# Stepwise substitutions in a nanobody against an HTH crp-type domain

Our target was an HTH crp-type domain-containing protein from Gammaproteobacteria.

Here is the target sequence: MIALLEDVTFSAIDTRLSKVLLAEESGIITLTHQELATKLGSAREVISRHLKRFEAYGWVSLNRGTVTLLDTEALGKIADKH

And here is the starting nanobody, numbered sequentially rather than by an antibody scheme: EVQLVESGGGLVRAGGSLRLSCAASLRSPDLRIHSMGWFRQDPGKEREFVAAIAWSSGSTSYPDSVKGRFTISKDNARNAVYLQMNNLKPEDTAVYYCAVLVRRRGSSRYRLYWGQGTQVTVSS

Every structure and effect you will meet was predicted by a structural model, and none was checked by experiment.

## S57→N

We began in the nanobody's CDR2 with S57→N, which was predicted to be tolerated. The serine had formed a hydrogen bond with target E25. Asparagine only grazed that glutamate, but the nanobody's neighbouring S56 picked up a hydrogen bond to it, perhaps making up the difference. The starting design remained our baseline, the best design so far.

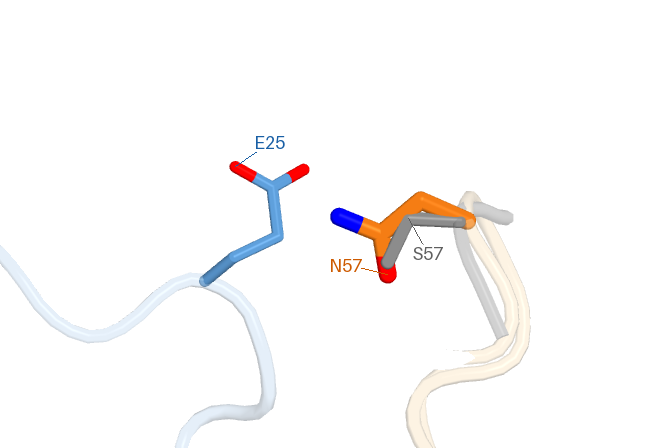
S57→N beside target E25, with the old side chain in gray, the new one in orange and target residues in blue. The close-ups each come from a single predicted structure, whose polar contacts are dashed; a bond that most other predictions lack is treated as absent in the text.

## S108→R

Next came S108→R in CDR3, and it scored above the baseline. Arginine kept the backbone's hydrogen bonds to target T72 and still lay against target E73, although it lost the serine's hydrogen bond to E73. A positive charge near that glutamate might have helped, but no salt bridge appeared, and the contacts did not explain the gain. R108 was carried forward.

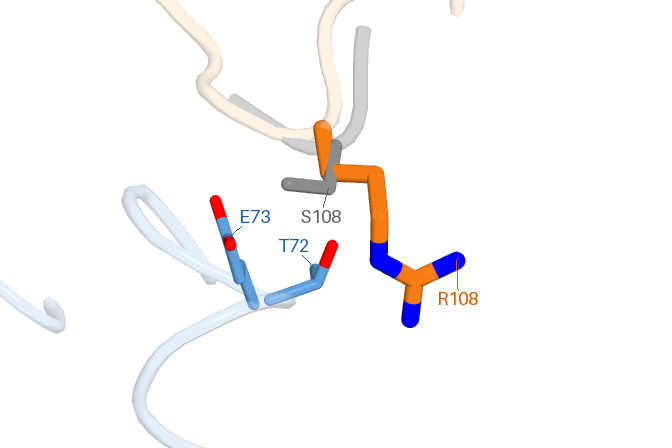
S108→R with target T72 and E73.

## H34→K

In CDR1, H34→K was predicted to boost binding. Like the histidine, lysine hydrogen-bonded to the backbone of target E25, and it also rested against target S26. Elsewhere, nanobody S57 gained a backbone hydrogen bond to E25 and nanobody S61 met target T30, while nanobody F49 left target I28. A long, flexible, positive side chain plausibly suited this acidic loop. K34 joined the baseline.

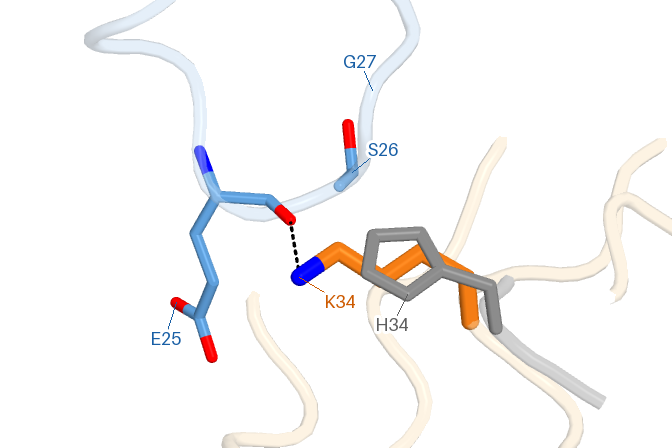
H34→K with target E25, S26 and G27.

## Y110→L

Back in CDR3, Y110→L scored below the baseline. The tyrosine had nestled against target L69, L70 and T72, with a backbone hydrogen bond to L70. Leucine kept all of those partners, and the only contact lost was elsewhere, between nanobody S61 and target T30. Perhaps a smaller, branched side chain covered this surface less well than a flat ring. We kept the tyrosine.

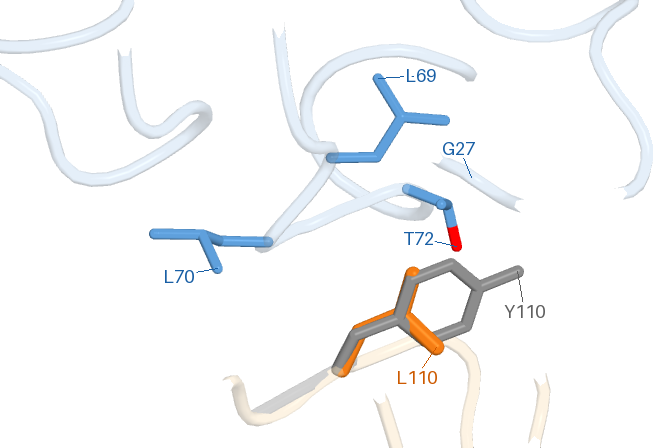
Y110→L with target G27, L69, L70 and T72.

## L112→F

The substitution L112→F, also in CDR3, was predicted to diminish binding. Leucine and phenylalanine both leaned on T68, in a strand of the target, so the contacts offered no explanation. The larger, stiffer ring may simply have fitted less comfortably, and leucine stayed.

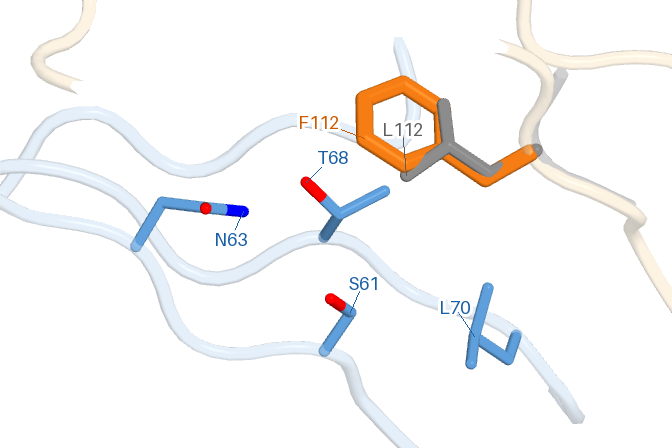
L112→F with target S61, N63, T68 and L70.

## L101→V

With L101→V, near the beginning of CDR3, the design scored far below the baseline. Leucine had reached target G27 and T68, spanning a loop and a strand, whereas the shorter valine touched I28 instead. Nanobody K34 also lost its hydrogen bond to the backbone of target E25, and nanobody S57 lost its backbone hydrogen bond to that residue. Leucine's reach probably helped seat the surrounding loops, and it was retained.

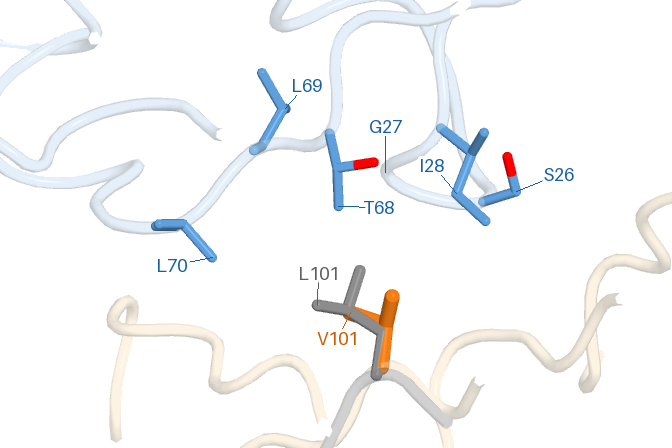
L101→V with target S26, G27, I28, T68, L69 and L70.

## S35→R

Then we had S35→R in CDR1, predicted to be severely damaging. The serine had sat against target S26 and hydrogen-bonded to its backbone. With arginine, the model could not place the nanobody reliably, so there were no new contacts to interpret. A reasonable inference is that such a close approach left no room for a long side chain. S35 stayed.

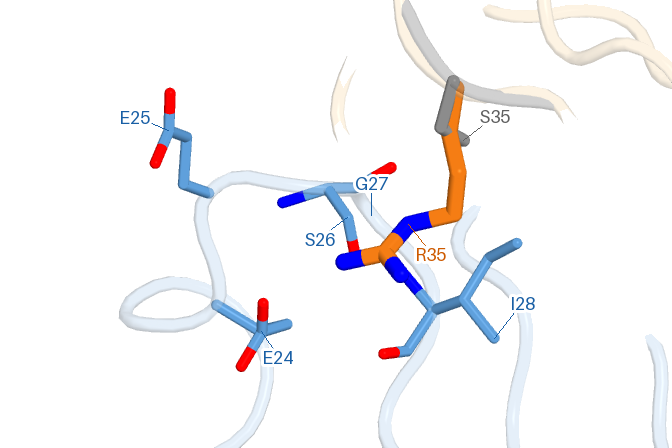
S35→R, with the variant overlaid on the earlier design's pose, beside target residues E24 through I28.

## Y110→M

Returning to position 110, Y110→M was predicted to diminish binding. Methionine preserved the backbone hydrogen bond to target L70 and the contact with L69, but gave up the tyrosine's packing against L70 and T72. Taken with the leucine result, this suggested that being hydrophobic was not enough here. The baseline was unchanged.

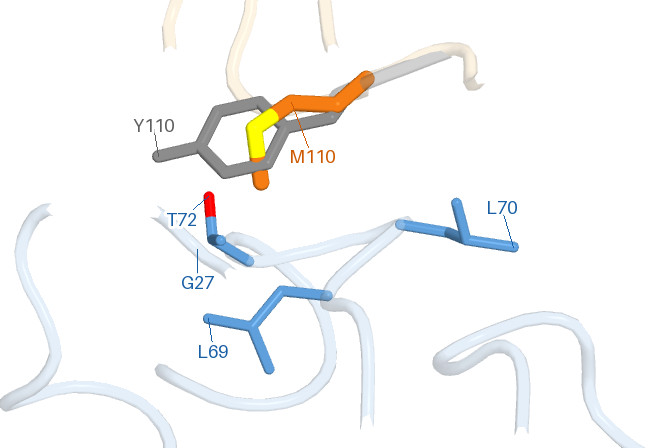
Y110→M with target G27, L69, L70 and T72.

## L112→P

A large drop in predicted binding followed L112→P. Proline touched target L70 in place of T68, and the effects spread. Nanobody F49 lost its backbone hydrogen bond to target R64, nanobody S57 lost its backbone hydrogen bond to target E25, and nanobody S61 parted from target T30. Proline restricts the backbone and lacks an amide hydrogen, so it may have reshaped CDR3 and shifted the whole nanobody. It was discarded.

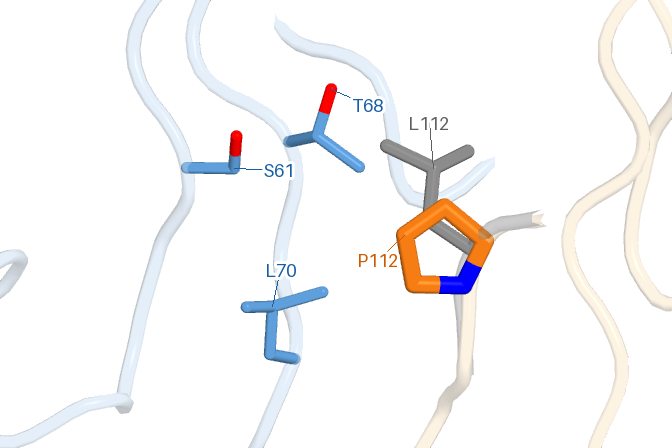
L112→P with target S61, T68 and L70.

## S35→H

S35→H scored far below the baseline. In place of the serine's close, hydrogen-bonded fit against target S26, we were left with an uncertain binding arrangement. Histidine can form hydrogen bonds too, but like arginine it is much bigger than serine, which made crowding the likeliest common cause. Serine held its place.

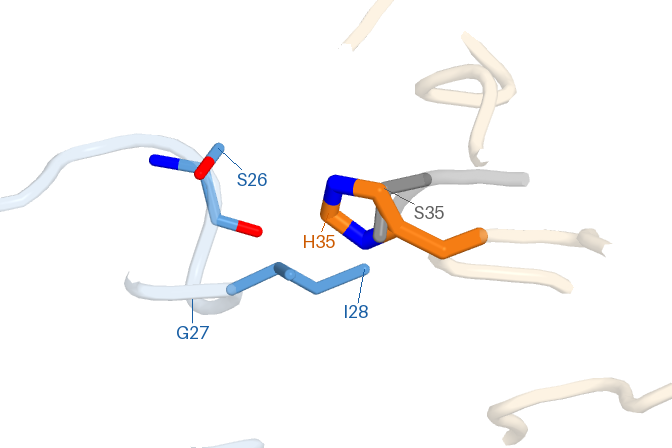
S35→H with target S26, G27 and I28.

## K34→S

One position earlier, K34→S was predicted to be damaging. Lysine had hydrogen-bonded to the backbone of target E25 and lain against S26, while serine bonded to the backbone of S26 instead. Nanobody S57 lost its backbone hydrogen bond to E25, and nanobody Y110 slipped off target L69. Lysine's length, its charge or both seemed to matter, so it remained.

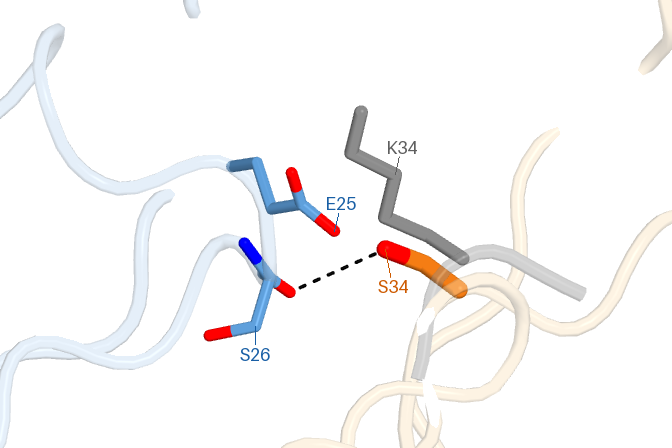
K34→S with target E25 and S26.

## L101→Q

At the following step, L101→Q was predicted to diminish binding sharply. Leucine's fit against target G27 and T68 gave way to a complex the model could not settle on. Glutamine has the reach that valine lacked, but its polar amide is costly to bury without partners. Together, these variants suggested that the position needed both length and a nonpolar surface. We stayed with leucine.

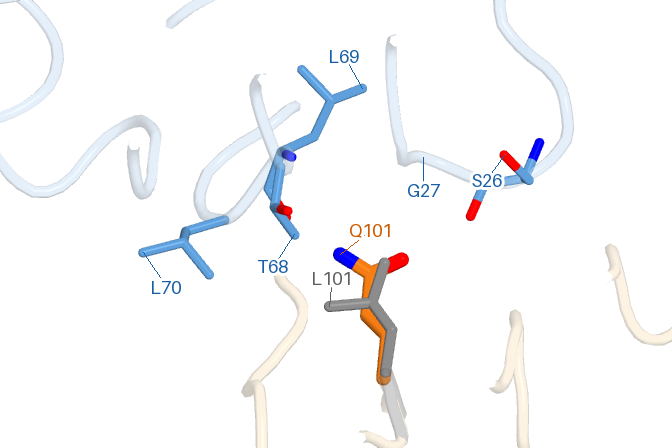
L101→Q, with the variant overlaid on the earlier design's pose, beside target S26, G27, T68, L69 and L70.

## A52→I

In CDR2, A52→I was predicted to be highly advantageous. Alanine had hardly reached target I28, and isoleucine now sat firmly against it. Around them, nanobody F39 gained contact with target T66, nanobody F49 met target G65, and nanobody S61 formed a hydrogen bond with target T30. The added hydrophobic bulk probably filled a gap and let the adjoining surface settle closer. This design became the baseline.

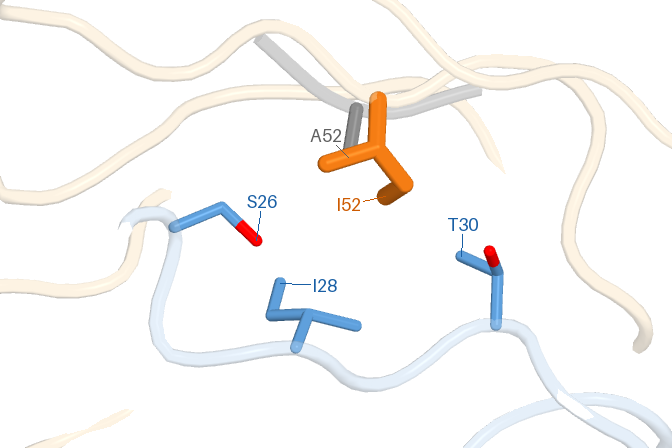
A52→I with target S26, I28 and T30.

## Y110→E

Against that baseline, Y110→E was predicted to be strongly damaging. The backbone hydrogen bond to target L70 survived, but the packing against L69, L70 and T72 vanished, and a new contact between nanobody K34 and target G27 did not compensate. Glutamate removed the ring and brought a negative charge near target D71, and either could have hurt. Tyrosine was kept.

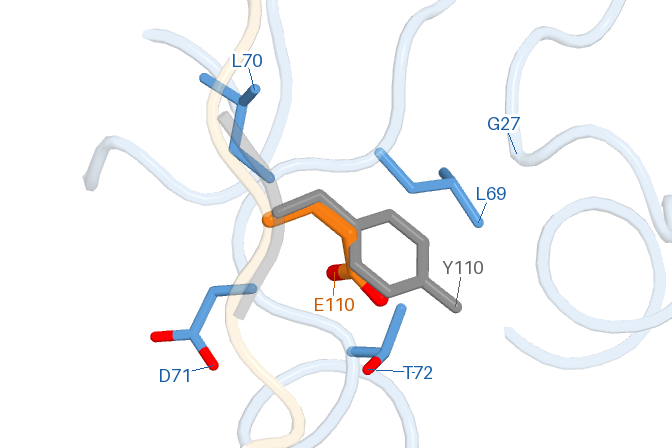
Y110→E with target G27, L69, L70, D71 and T72.

## R108→S

The reversal R108→S scored about level with the baseline. Serine, like arginine, hydrogen-bonded through its backbone to target T72 and rested on E73. So the arginine's earlier advantage was no longer evident in a design carrying K34 and I52. At this point the backbone seemed to matter more than the side chain. With nothing gained, R108 stayed.

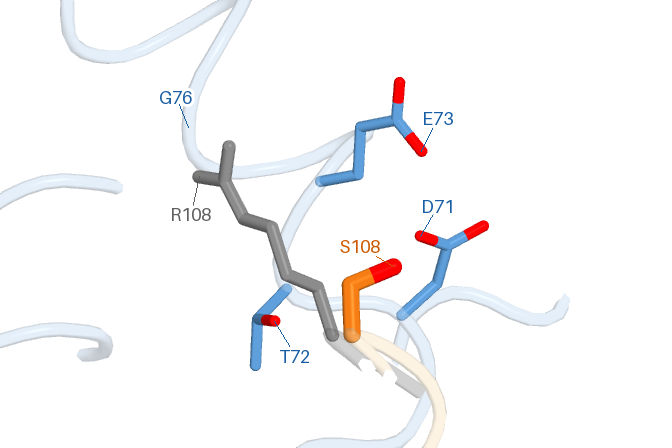
R108→S with target D71, T72, E73 and G76.

## Y110→F

Y110→F was predicted to be tolerated. Phenylalanine kept the contacts with target L69 and T72 and the backbone hydrogen bond to L70, though it no longer pressed against L70. Set beside leucine, methionine and glutamate, this pointed to the aromatic ring as the useful feature, with the hydroxyl dispensable. The baseline kept its tyrosine.

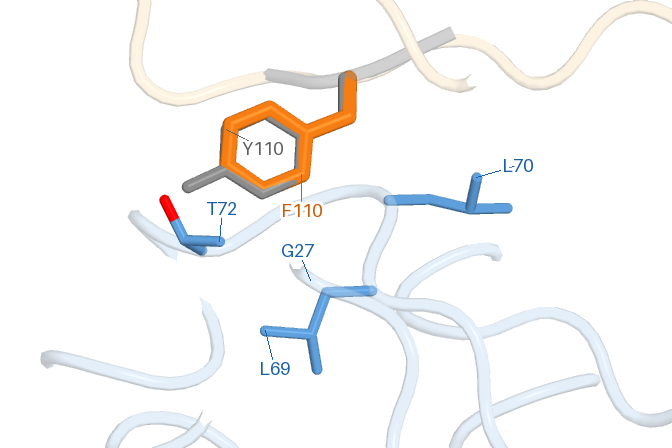
Y110→F with target G27, L69, L70 and T72.

## S56→F

For S56→F in CDR2, predicted binding was essentially unchanged. Serine only brushed target E25, and phenylalanine did the same. The position probably lay at the rim of the interface, where a large ring met neither an obstacle nor a useful surface. The substitution was not carried forward.

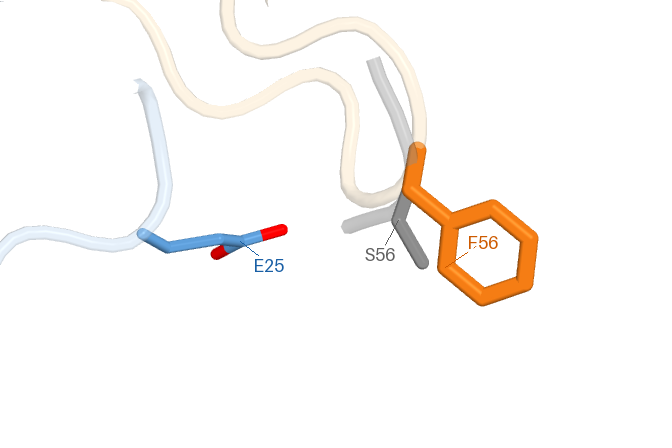
S56→F beside target E25.

## The resulting design

The best design overall carried H34→K, A52→I and S108→R. It scored far above the starting nanobody, and its interface was modelled with confidence.

Here is its sequence: EVQLVESGGGLVRAGGSLRLSCAASLRSPDLRIKSMGWFRQDPGKEREFVAIIAWSSGSTSYPDSVKGRFTISKDNARNAVYLQMNNLKPEDTAVYYCAVLVRRRGSRRYRLYWGQGTQVTVSS

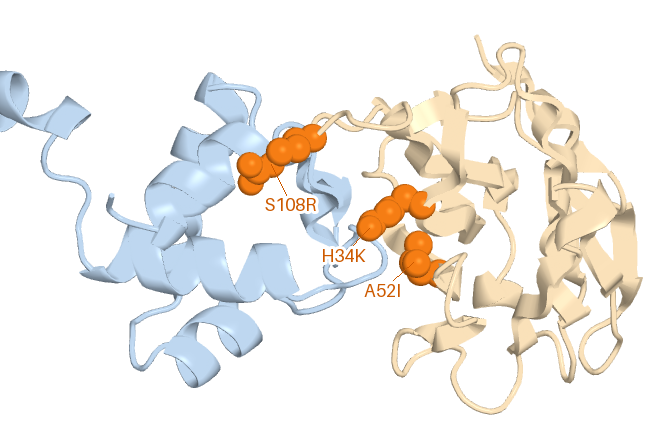
The whole final complex, with the target in pale blue, the nanobody in pale orange and side chains that differ from the start as orange spheres.

## What this target wants from a binder

So what should you take away? Along the target's stretch from E25 to T30, the predictions favored a close, well-filled fit. That meant isoleucine at nanobody position 52 against target I28, the largest predicted gain, and a small serine at 35 bonded to the backbone of target S26. Lysine was preferred to histidine or serine at 34, although in the final model it only rested on S26, without its earlier hydrogen bond to E25.

From target T68 to E73, the predictions favored leucines at nanobody positions 101 and 112, both against T68, and an aromatic ring at 110 over L69 and T72. Backbone hydrogen bonds from nanobody 110 to target L70 and from nanobody 108 to target T72 accompanied this packing, with arginine or serine acceptable at 108 in the final background.

The nanobody's framework residues F39, R47, E48 and F49 covered target N63 to T66, and nanobody R109 formed a salt bridge with target D71. These were never varied, so their preferences remained unknown. Nanobody positions 56 and 57 accepted the substitutions tried there.

What the predictions argued against was bulk at nanobody position 35, a shorter or polar side chain at 101, a non-aromatic and especially an acidic residue at 110, and phenylalanine or, worse, proline at 112.